Designing a minibinder for a bacterial transcriptional activator domain-containing protein

The target is a bacterial transcriptional activator domain-containing protein, or possibly one domain of it. Its site is a mostly helical surface where aromatic and aliphatic side chains lie among charged ones. All structures and binding outcomes described here come from computer prediction, not from measurement.

Target sequence: MTRALEKGRVLLDSLPYPERPDNHFVVDPDKFDFYAMDCYRLIGDDSLAEMHATEIIRKTTAPDGTSQSPMRTAEATLTLAVVEARRGDLDQSLVYADQALAIDRRSRPSLLLIGTELDGELRQRYPRDSLATEFRQSLVAATA

Starting binder, 64 residues: SYSPRVQKVLNILDEIEQFFIDKGEPKGVRMTKDAKALADNPRELAHGLTMVLAHLDDFLERNS

Predicted structure:
């Protein structure tokens, strides 16, 4: 319950301030993908969550491989980690988790919230795997 | 009788609805009610929440 309320607030706070051109009737496509990614992750629609997260990573990654929006890239990558954990691919989940924490190591409410979701998935699905259960320590270190 | 994930989304929508009620923003209230009515279809519910969040963000920007 408390996490759900925080998630709604974090979703709104994690968006870059919209550079709204003077047309309030135009939805910013980047915001839409970001909202959709989070909502499909919340509802457990892993295929749509993955589709939107992949598009965000594509849009935020320059041709040289650097991120033009590290927080958006990190949150999308961490969403892919959640999807892979749900799908049963622990190794790929932890690869995405490590990538996400390396991209943006600032303490941000949205990154912590998605990371806490991932920690919950990892503990539920892989309770005996030390790499999976040690993710919490990495999350705390990265967001302290 | 909803799944835990659907119920979590419905709870978020309840809180957003109350926010719009408190602010006297009737379009936001209607959008959240319409989204909650989709609860039997989780994909459509999530799309509804997506649209509600977009509207909430627009409202907050105008009132910042």
């Amino acid at each position: 319950m408390t996490r759900a309320l925080e998630k709604g607030r974090v979703l709104l706070d994690s968006l870059p301030y919209p550079e709204r051109p003077d047309n309030h009737f135009v939805v910013d496509p980047d915001k839409f993908d970001f909202y959709a990614m989070d909502c499909y992750r919340l509802i457990g629609d892993d295929s749509l969550a993955e589709m939107h997260a992949t598009e965000i990573i594509r849009k935020t990654t320059a041709p040289d491989g650097t991120s033009q929006s590290p927080m958006r890239t990190a949150e999308a990558t961490l969403t892919l980690a959640v999807v892979e954990a749900r799908r049963g691919d622990l190794d790929q989940s932890l690869v995405y988790a490590d990538q996400a924490l390396a991209i943006d190591r600032r303490s941000r409410p949205s990154l912590l919230l998605i990371g806490t979701e991932l920690d919950g998935e990892l503990r539920q699905r892989y309770p005996r795997d030390s790499l999976a259960t040690e993710f919490r320590q990495s999350l705390v270190a990265a967001t302290a | 009788s909803y799944s835990p994930r659907v119920q979590k989304v419905l709870n978020i929508l309840d809180e957003i609805e109350q926010f719009f009620i408190d602010k006297g923003e009737p379009k936001g209230v209607r959008m959240t009610k319409d989204a909650k009515a989709l609860a039997d279809n989780p994909r459509e519910l999530a799309h509804g929440l997506t649209m509600v969040l977009a509207h909430l963000d627009d409202f907050l920007e105008r009132n910042s």

At the start, the binder's third helix lies along the target from Lys31 to Leu48, and its first helix also reaches the site. Each round makes one change to the template, meaning the best binder so far.

Round 1. What happens on changing aspartate 57 to tyrosine, in the third helix?

Result: The change is computed to be strongly unfavorable. Asp57 rests against the target's Lys31 and Tyr35 and forms a salt bridge with the lysine, whereas the tyrosine variant cannot be placed reliably on the target. Losing the negative charge and adding a bulky ring may both contribute. The template keeps Asp57.

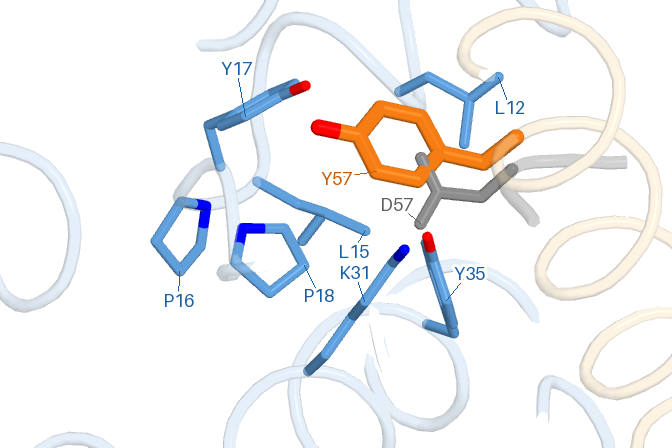
Aspartate 57 (gray) to tyrosine (orange), with target residues in blue, including Tyr17, Lys31 and Tyr35. In every panel, a dashed line is a polar contact in that particular model; the text counts only contacts that most of the models share.

Round 2. How does the binder fare with lysine 23 to alanine, in the first helix?

Result: This is predicted to improve binding, and Ala23 enters the template. Neither side chain keeps up a contact with the target, but the binder shifts, so that its Phe19 meets the target's Gly8 and its Ala54 draws back from the target's Tyr35. The effect appears indirect, as contacts at position 23 do not explain it.

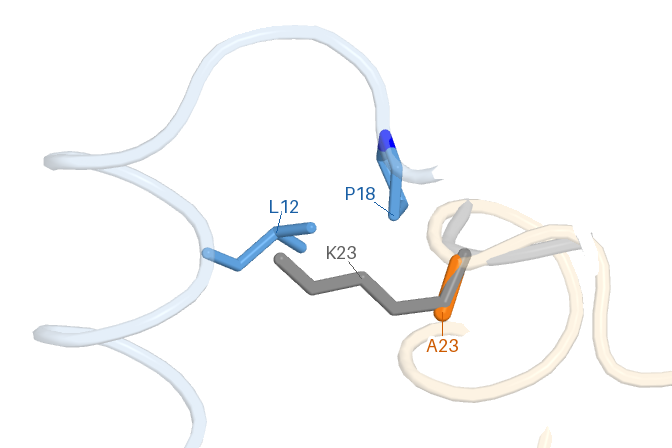
Lysine 23 to alanine, with the target's Leu12 and Pro18.

Round 3. What follows from changing alanine 46 to glutamate, in the third helix?

Result: A large predicted loss follows. Ala46 nestles among the target's Cys39, Tyr40 and Ile43, and with glutamate no dependable bound arrangement emerges. A methyl group suits such close, largely nonpolar surroundings, while a longer, charged side chain probably lacks both room and access to water. Ala46 stays.

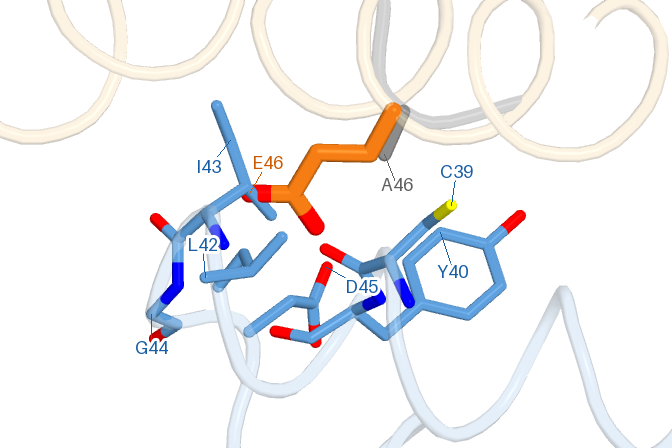
Alanine 46 to glutamate, with target residues including Cys39, Tyr40, Ile43 and Asp45.

Round 4. Does changing arginine 62 to lysine, near the end of the third helix, matter?

Result: Predicted binding is about the same, so the template stands. The positive charge is conserved, and neither side chain engages the target consistently.

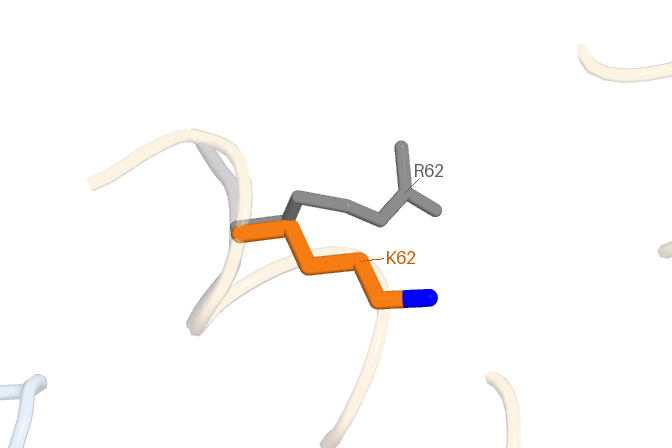
Arginine 62 to lysine, with no target residue near enough to draw.

Round 5. What about histidine 55 to arginine, in the same helix?

Result: The change is computed to be neutral and is not kept. His55 has no lasting partner on the target, and arginine finds none despite its longer reach.

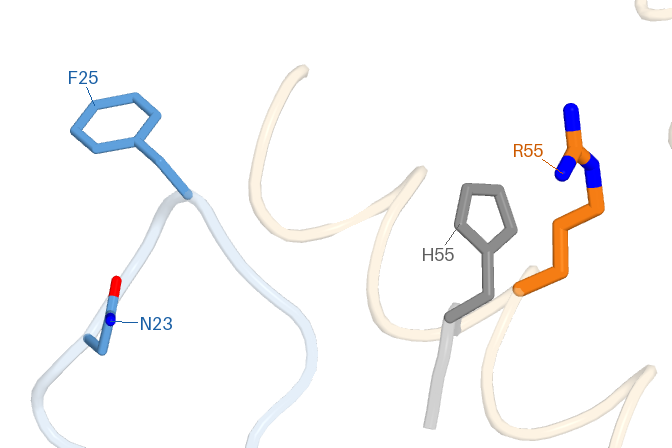
Histidine 55 to arginine, with the target's Asn23 and Phe25.

Round 6. What is the effect of changing aspartate 57 to methionine?

Result: It is expected to hurt. In the template, Asp57 makes a salt bridge to the target's Lys31 and a hydrogen bond to its Tyr35. Methionine gives up both and lies against the target's Leu12 and Tyr35, while the binder shifts and its Ala54 returns to that tyrosine. The added nonpolar contact apparently cannot repay the lost polar bonds, and Asp57 remains.

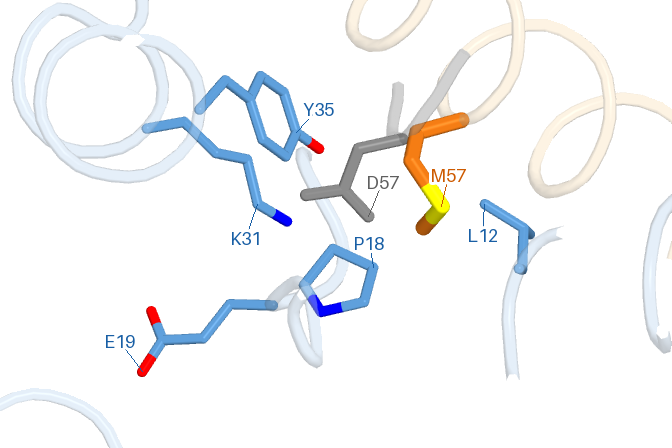
Aspartate 57 to methionine, with target residues including Leu12, Lys31 and Tyr35.

Round 7. How does alanine 54 to leucine, midway along the third helix, turn out?

Result: The change is computed to be favorable, and Leu54 joins Ala23 in the template. Alanine only grazes the target's Tyr35, whereas leucine settles against its Lys31, Phe32 and Tyr35. The branched side chain probably fills space beside the aromatic rings and the hydrocarbon stem of the lysine, outweighing a lost contact between the binder's Met51 and the target's Phe32.

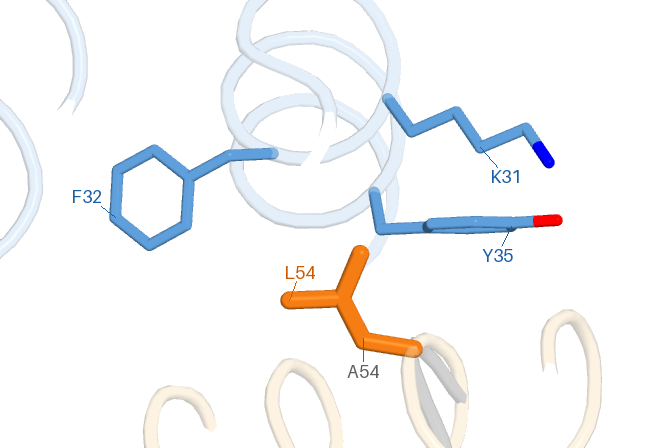
Alanine 54 to leucine, with the target's Lys31, Phe32 and Tyr35.

Round 8. What comes of changing leucine 45 to proline, early in the third helix?

Result: This is predicted to impair binding severely, and it is dropped. Leu45 only brushes the target's Ile43, and proline loses that touch, although the binder's Lys8 and Arg43 gain contact with the target's Leu42 and Asp45, respectively. The likelier cause lies in the backbone: proline lacks an amide hydrogen and may distort the helix right beside the binder's Ala46.

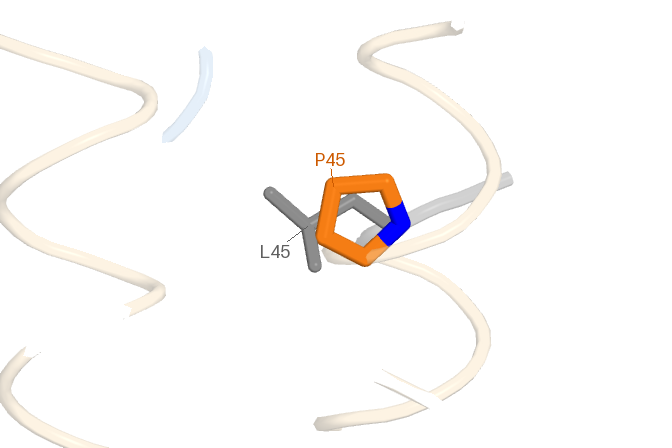
Leucine 45 to proline, with no target residue close enough to show.

Round 9. And what of leucine 45 to alanine?

Result: There is no appreciable predicted gain or loss, and the template keeps leucine. Alanine also loses the faint contact with the target's Ile43, while the binder's Lys8 and Val9 meet the target's Leu42. Because alanine suits a helix, the comparison suggests that proline's cost comes from its backbone geometry.

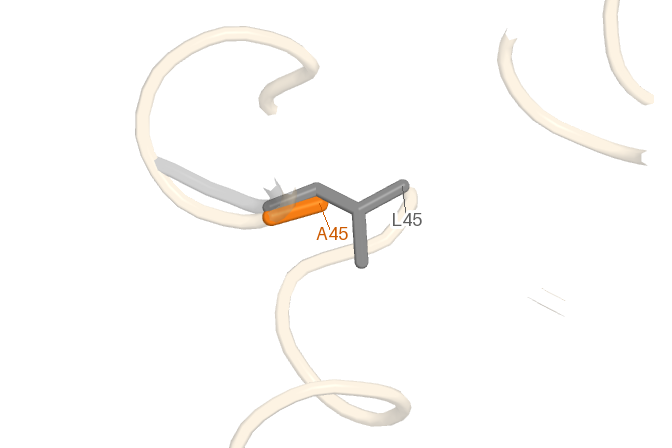
Leucine 45 to alanine, with no target residue in drawing range.

Round 10. Does histidine 47 to methionine, in the third helix, make a difference?

Result: It is expected neither to help nor to hurt, so His47 stays. Histidine skims the target's Tyr40, while methionine makes fuller contact with that ring and with the target's Phe32. More contact does not automatically bring a predicted gain.

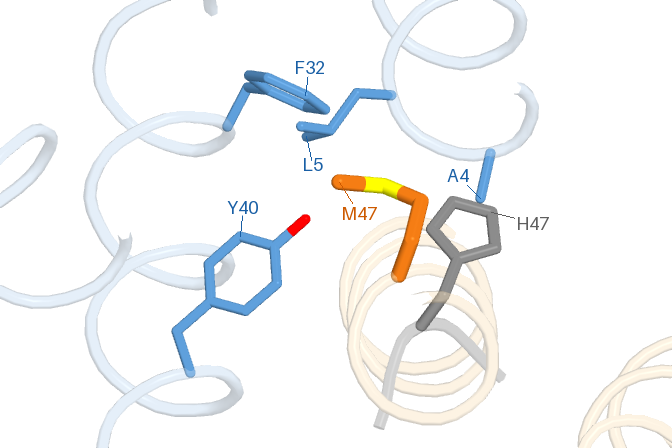
Histidine 47 to methionine, with target residues including Phe32 and Tyr40.

Round 11. What happens with leucine 54 to tryptophan?

Result: The outcome is a predicted loss, and Leu54 is retained. Tryptophan keeps leucine's contact with the target's Phe32 but loses those with its Lys31 and Tyr35, while the binder's Met51 regains that phenylalanine. The broad, rigid ring probably fits poorly in a space that alanine underfills and leucine matches.

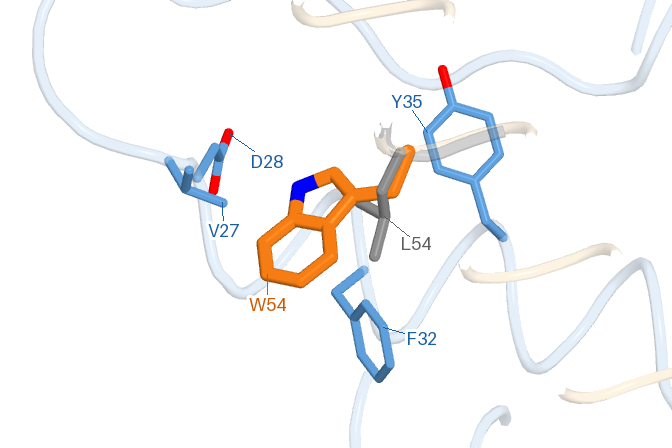
Leucine 54 to tryptophan, with the target's Val27, Asp28, Phe32 and Tyr35.

Round 12. How does a charge reversal in the third helix, glutamate 44 to lysine, fare?

Result: Computed binding hardly moves, and the template is unchanged. Neither residue holds a contact with the target, which may be why the sign of the charge matters so little.

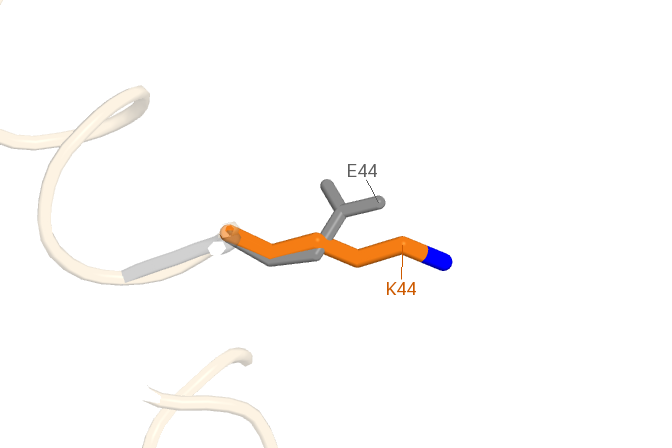
Glutamate 44 to lysine, with no target residue near enough to appear.

Round 13. What if the change is glutamate 44 to leucine?

Result: This too is computed to be neutral, and it is set aside. Like glutamate, leucine stays clear of the target, so its nonpolar surface presumably has nothing there to cover.

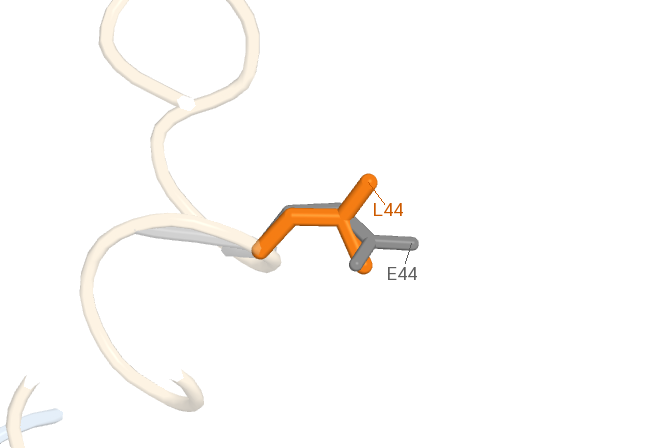
Glutamate 44 to leucine, with no target residue close enough to draw.

Round 14. What does valine 6 to serine do in the first helix?

Result: Predicted binding stays level, and Val6 is kept. Valine leans on the target's Ile43, which the smaller, polar serine scarcely reaches. The binder's Lys8 and Val9 pick up contact with the target's Leu42, possibly making up the difference.

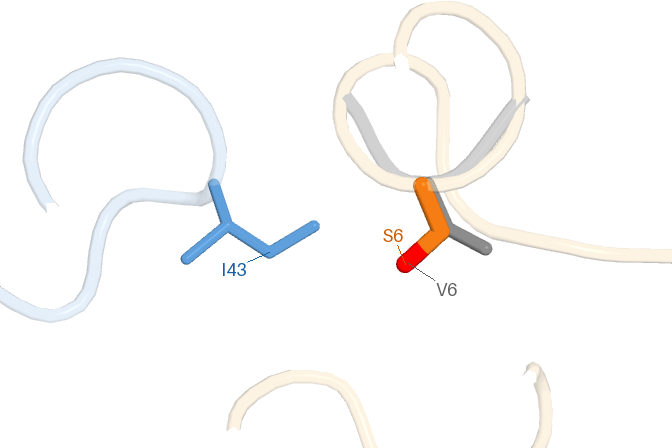
Valine 6 to serine, with the target's Ile43.

Round 15. How does the design respond to leucine 53 to asparagine, in the third helix?

Result: Little effect is expected, and the template retains leucine. Both side chains lie against the target's Tyr35. Asparagine is polar but roughly similar in shape, which may be enough at this spot.

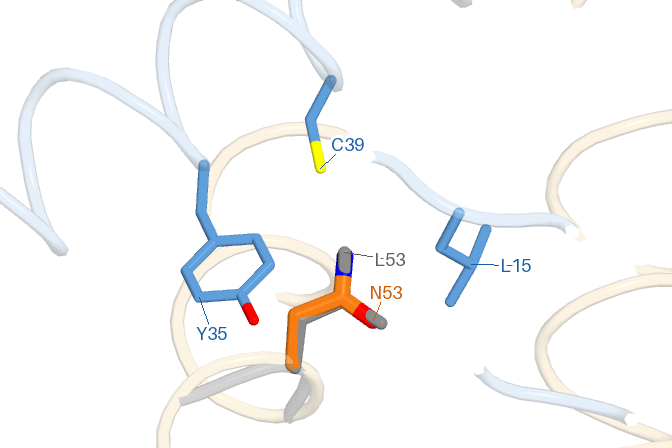
Leucine 53 to asparagine, with the target's Leu15, Tyr35 and Cys39.

Round 16. What is the outcome of glutamate 44 to glutamine?

Result: The change is predicted to leave binding much as it is, and it is not adopted. The amide, like the acid, has no regular contact with the target. Negative, positive, nonpolar and neutral polar residues thus fare alike here, as suits a position outside the interface.

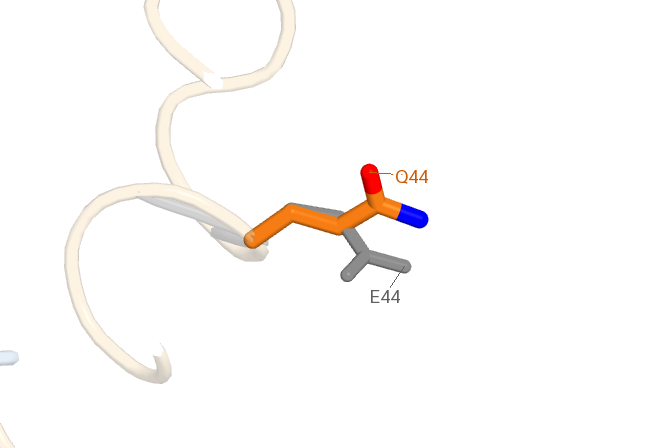
Glutamate 44 to glutamine, with no target residue within drawing distance.

Round 17. Does lysine 8 to arginine, in the first helix, alter anything?

Result: It is computed to be neither favorable nor unfavorable, so Lys8 remains. Both positive side chains make only glancing contact with the target's Leu42, which offers no charge to pair with.

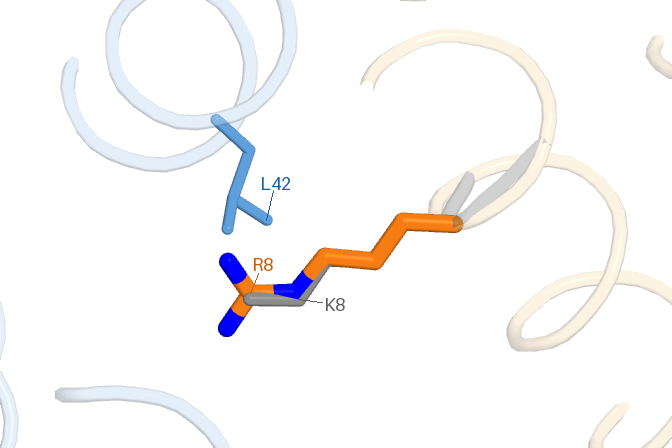
Lysine 8 to arginine, with the target's Leu42.

Round 18. What does arginine 62 to lysine do now that the template carries Leu54?

Result: Again no real difference is predicted, and Arg62 stays. Arginine has no persistent contact, and lysine just reaches the target's His24, apparently too lightly to matter.

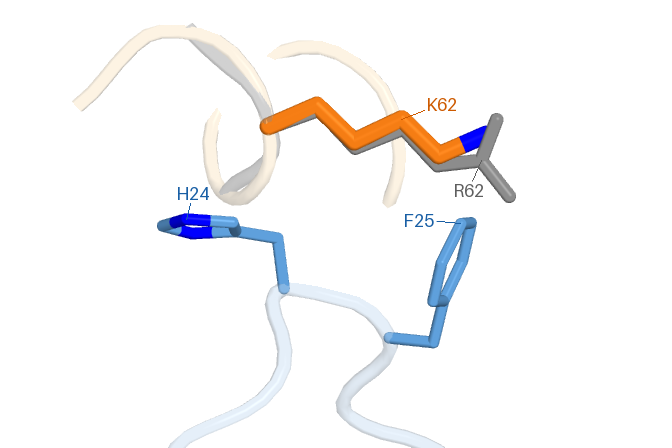
Arginine 62 to lysine, with the target's His24 and Phe25.

Round 19. What follows from arginine 5 to glutamine, in the first helix?

Result: Expected binding is essentially unchanged, and the template keeps Arg5. Arginine forms a salt bridge with the target's Glu121 but also sits near its Arg86 and Arg125. Glutamine preserves the contact with the target's Ile43 while removing attraction and repulsion together, so these may roughly cancel.

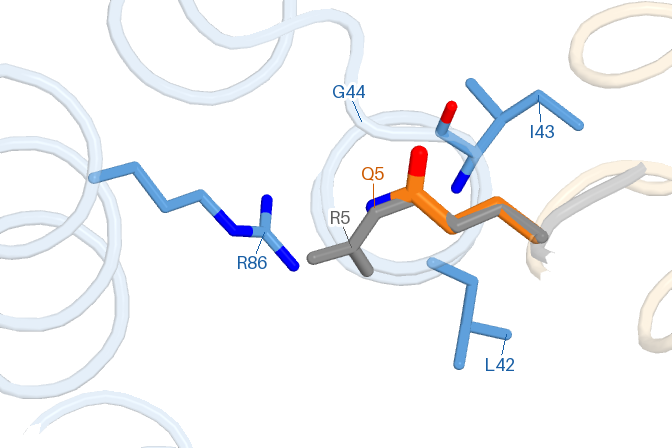
Arginine 5 to glutamine, with the target's Leu42, Ile43, Gly44 and Arg86.

The best design overall carries lysine 23 to alanine and alanine 54 to leucine. It shows a large predicted gain over the start, and its interface is modelled with confidence.

Final sequence: SYSPRVQKVLNILDEIEQFFIDAGEPKGVRMTKDAKALADNPRELAHGLTMVLLHLDDFLERNS

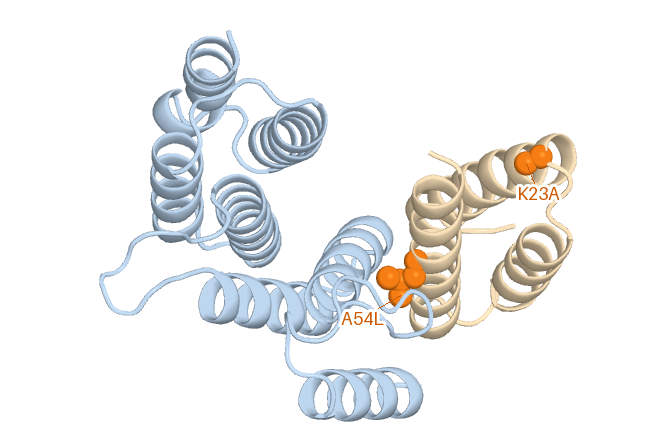
The final complex, with the target in pale blue, the binder in pale orange and the binder's changed side chains, Ala23 and Leu54, as orange spheres.

What, then, does this target want from a binder? The predictions favor a helix whose side chains match the space along the target's aromatic and nonpolar strip. Binder position 46 suits a small residue, alanine, against the target's Cys39, Tyr40 and Ile43. Position 54 suits a medium nonpolar one against the target's Lys31, Phe32 and Tyr35, with leucine preferred to both alanine and tryptophan. Position 57 suits aspartate, which pairs with the target's Lys31 and hydrogen bonds to its Tyr35. Away from these contacts, alanine is favored over lysine at position 23, for reasons that remain unclear.

In the final model, the binder's Arg5, Val6, Val9 and Pro42 also surround the target's Ile43, and its Leu49, Thr50 and Leu53 line the strip. Its Arg43 and Glu61 form salt bridges with the target's Asp45 and Lys31, respectively. Of these binder positions, only 5, 6 and 53 are tested, and each accepts the polar replacement tried. The changes at 8, 44, 47, 55 and 62 likewise make little predicted difference.

The predictions argue against glutamate at binder position 46, a ring as large as tryptophan at 54, trading the aspartate at 57 for a larger uncharged residue, and proline at 45 in the helix that carries the interface.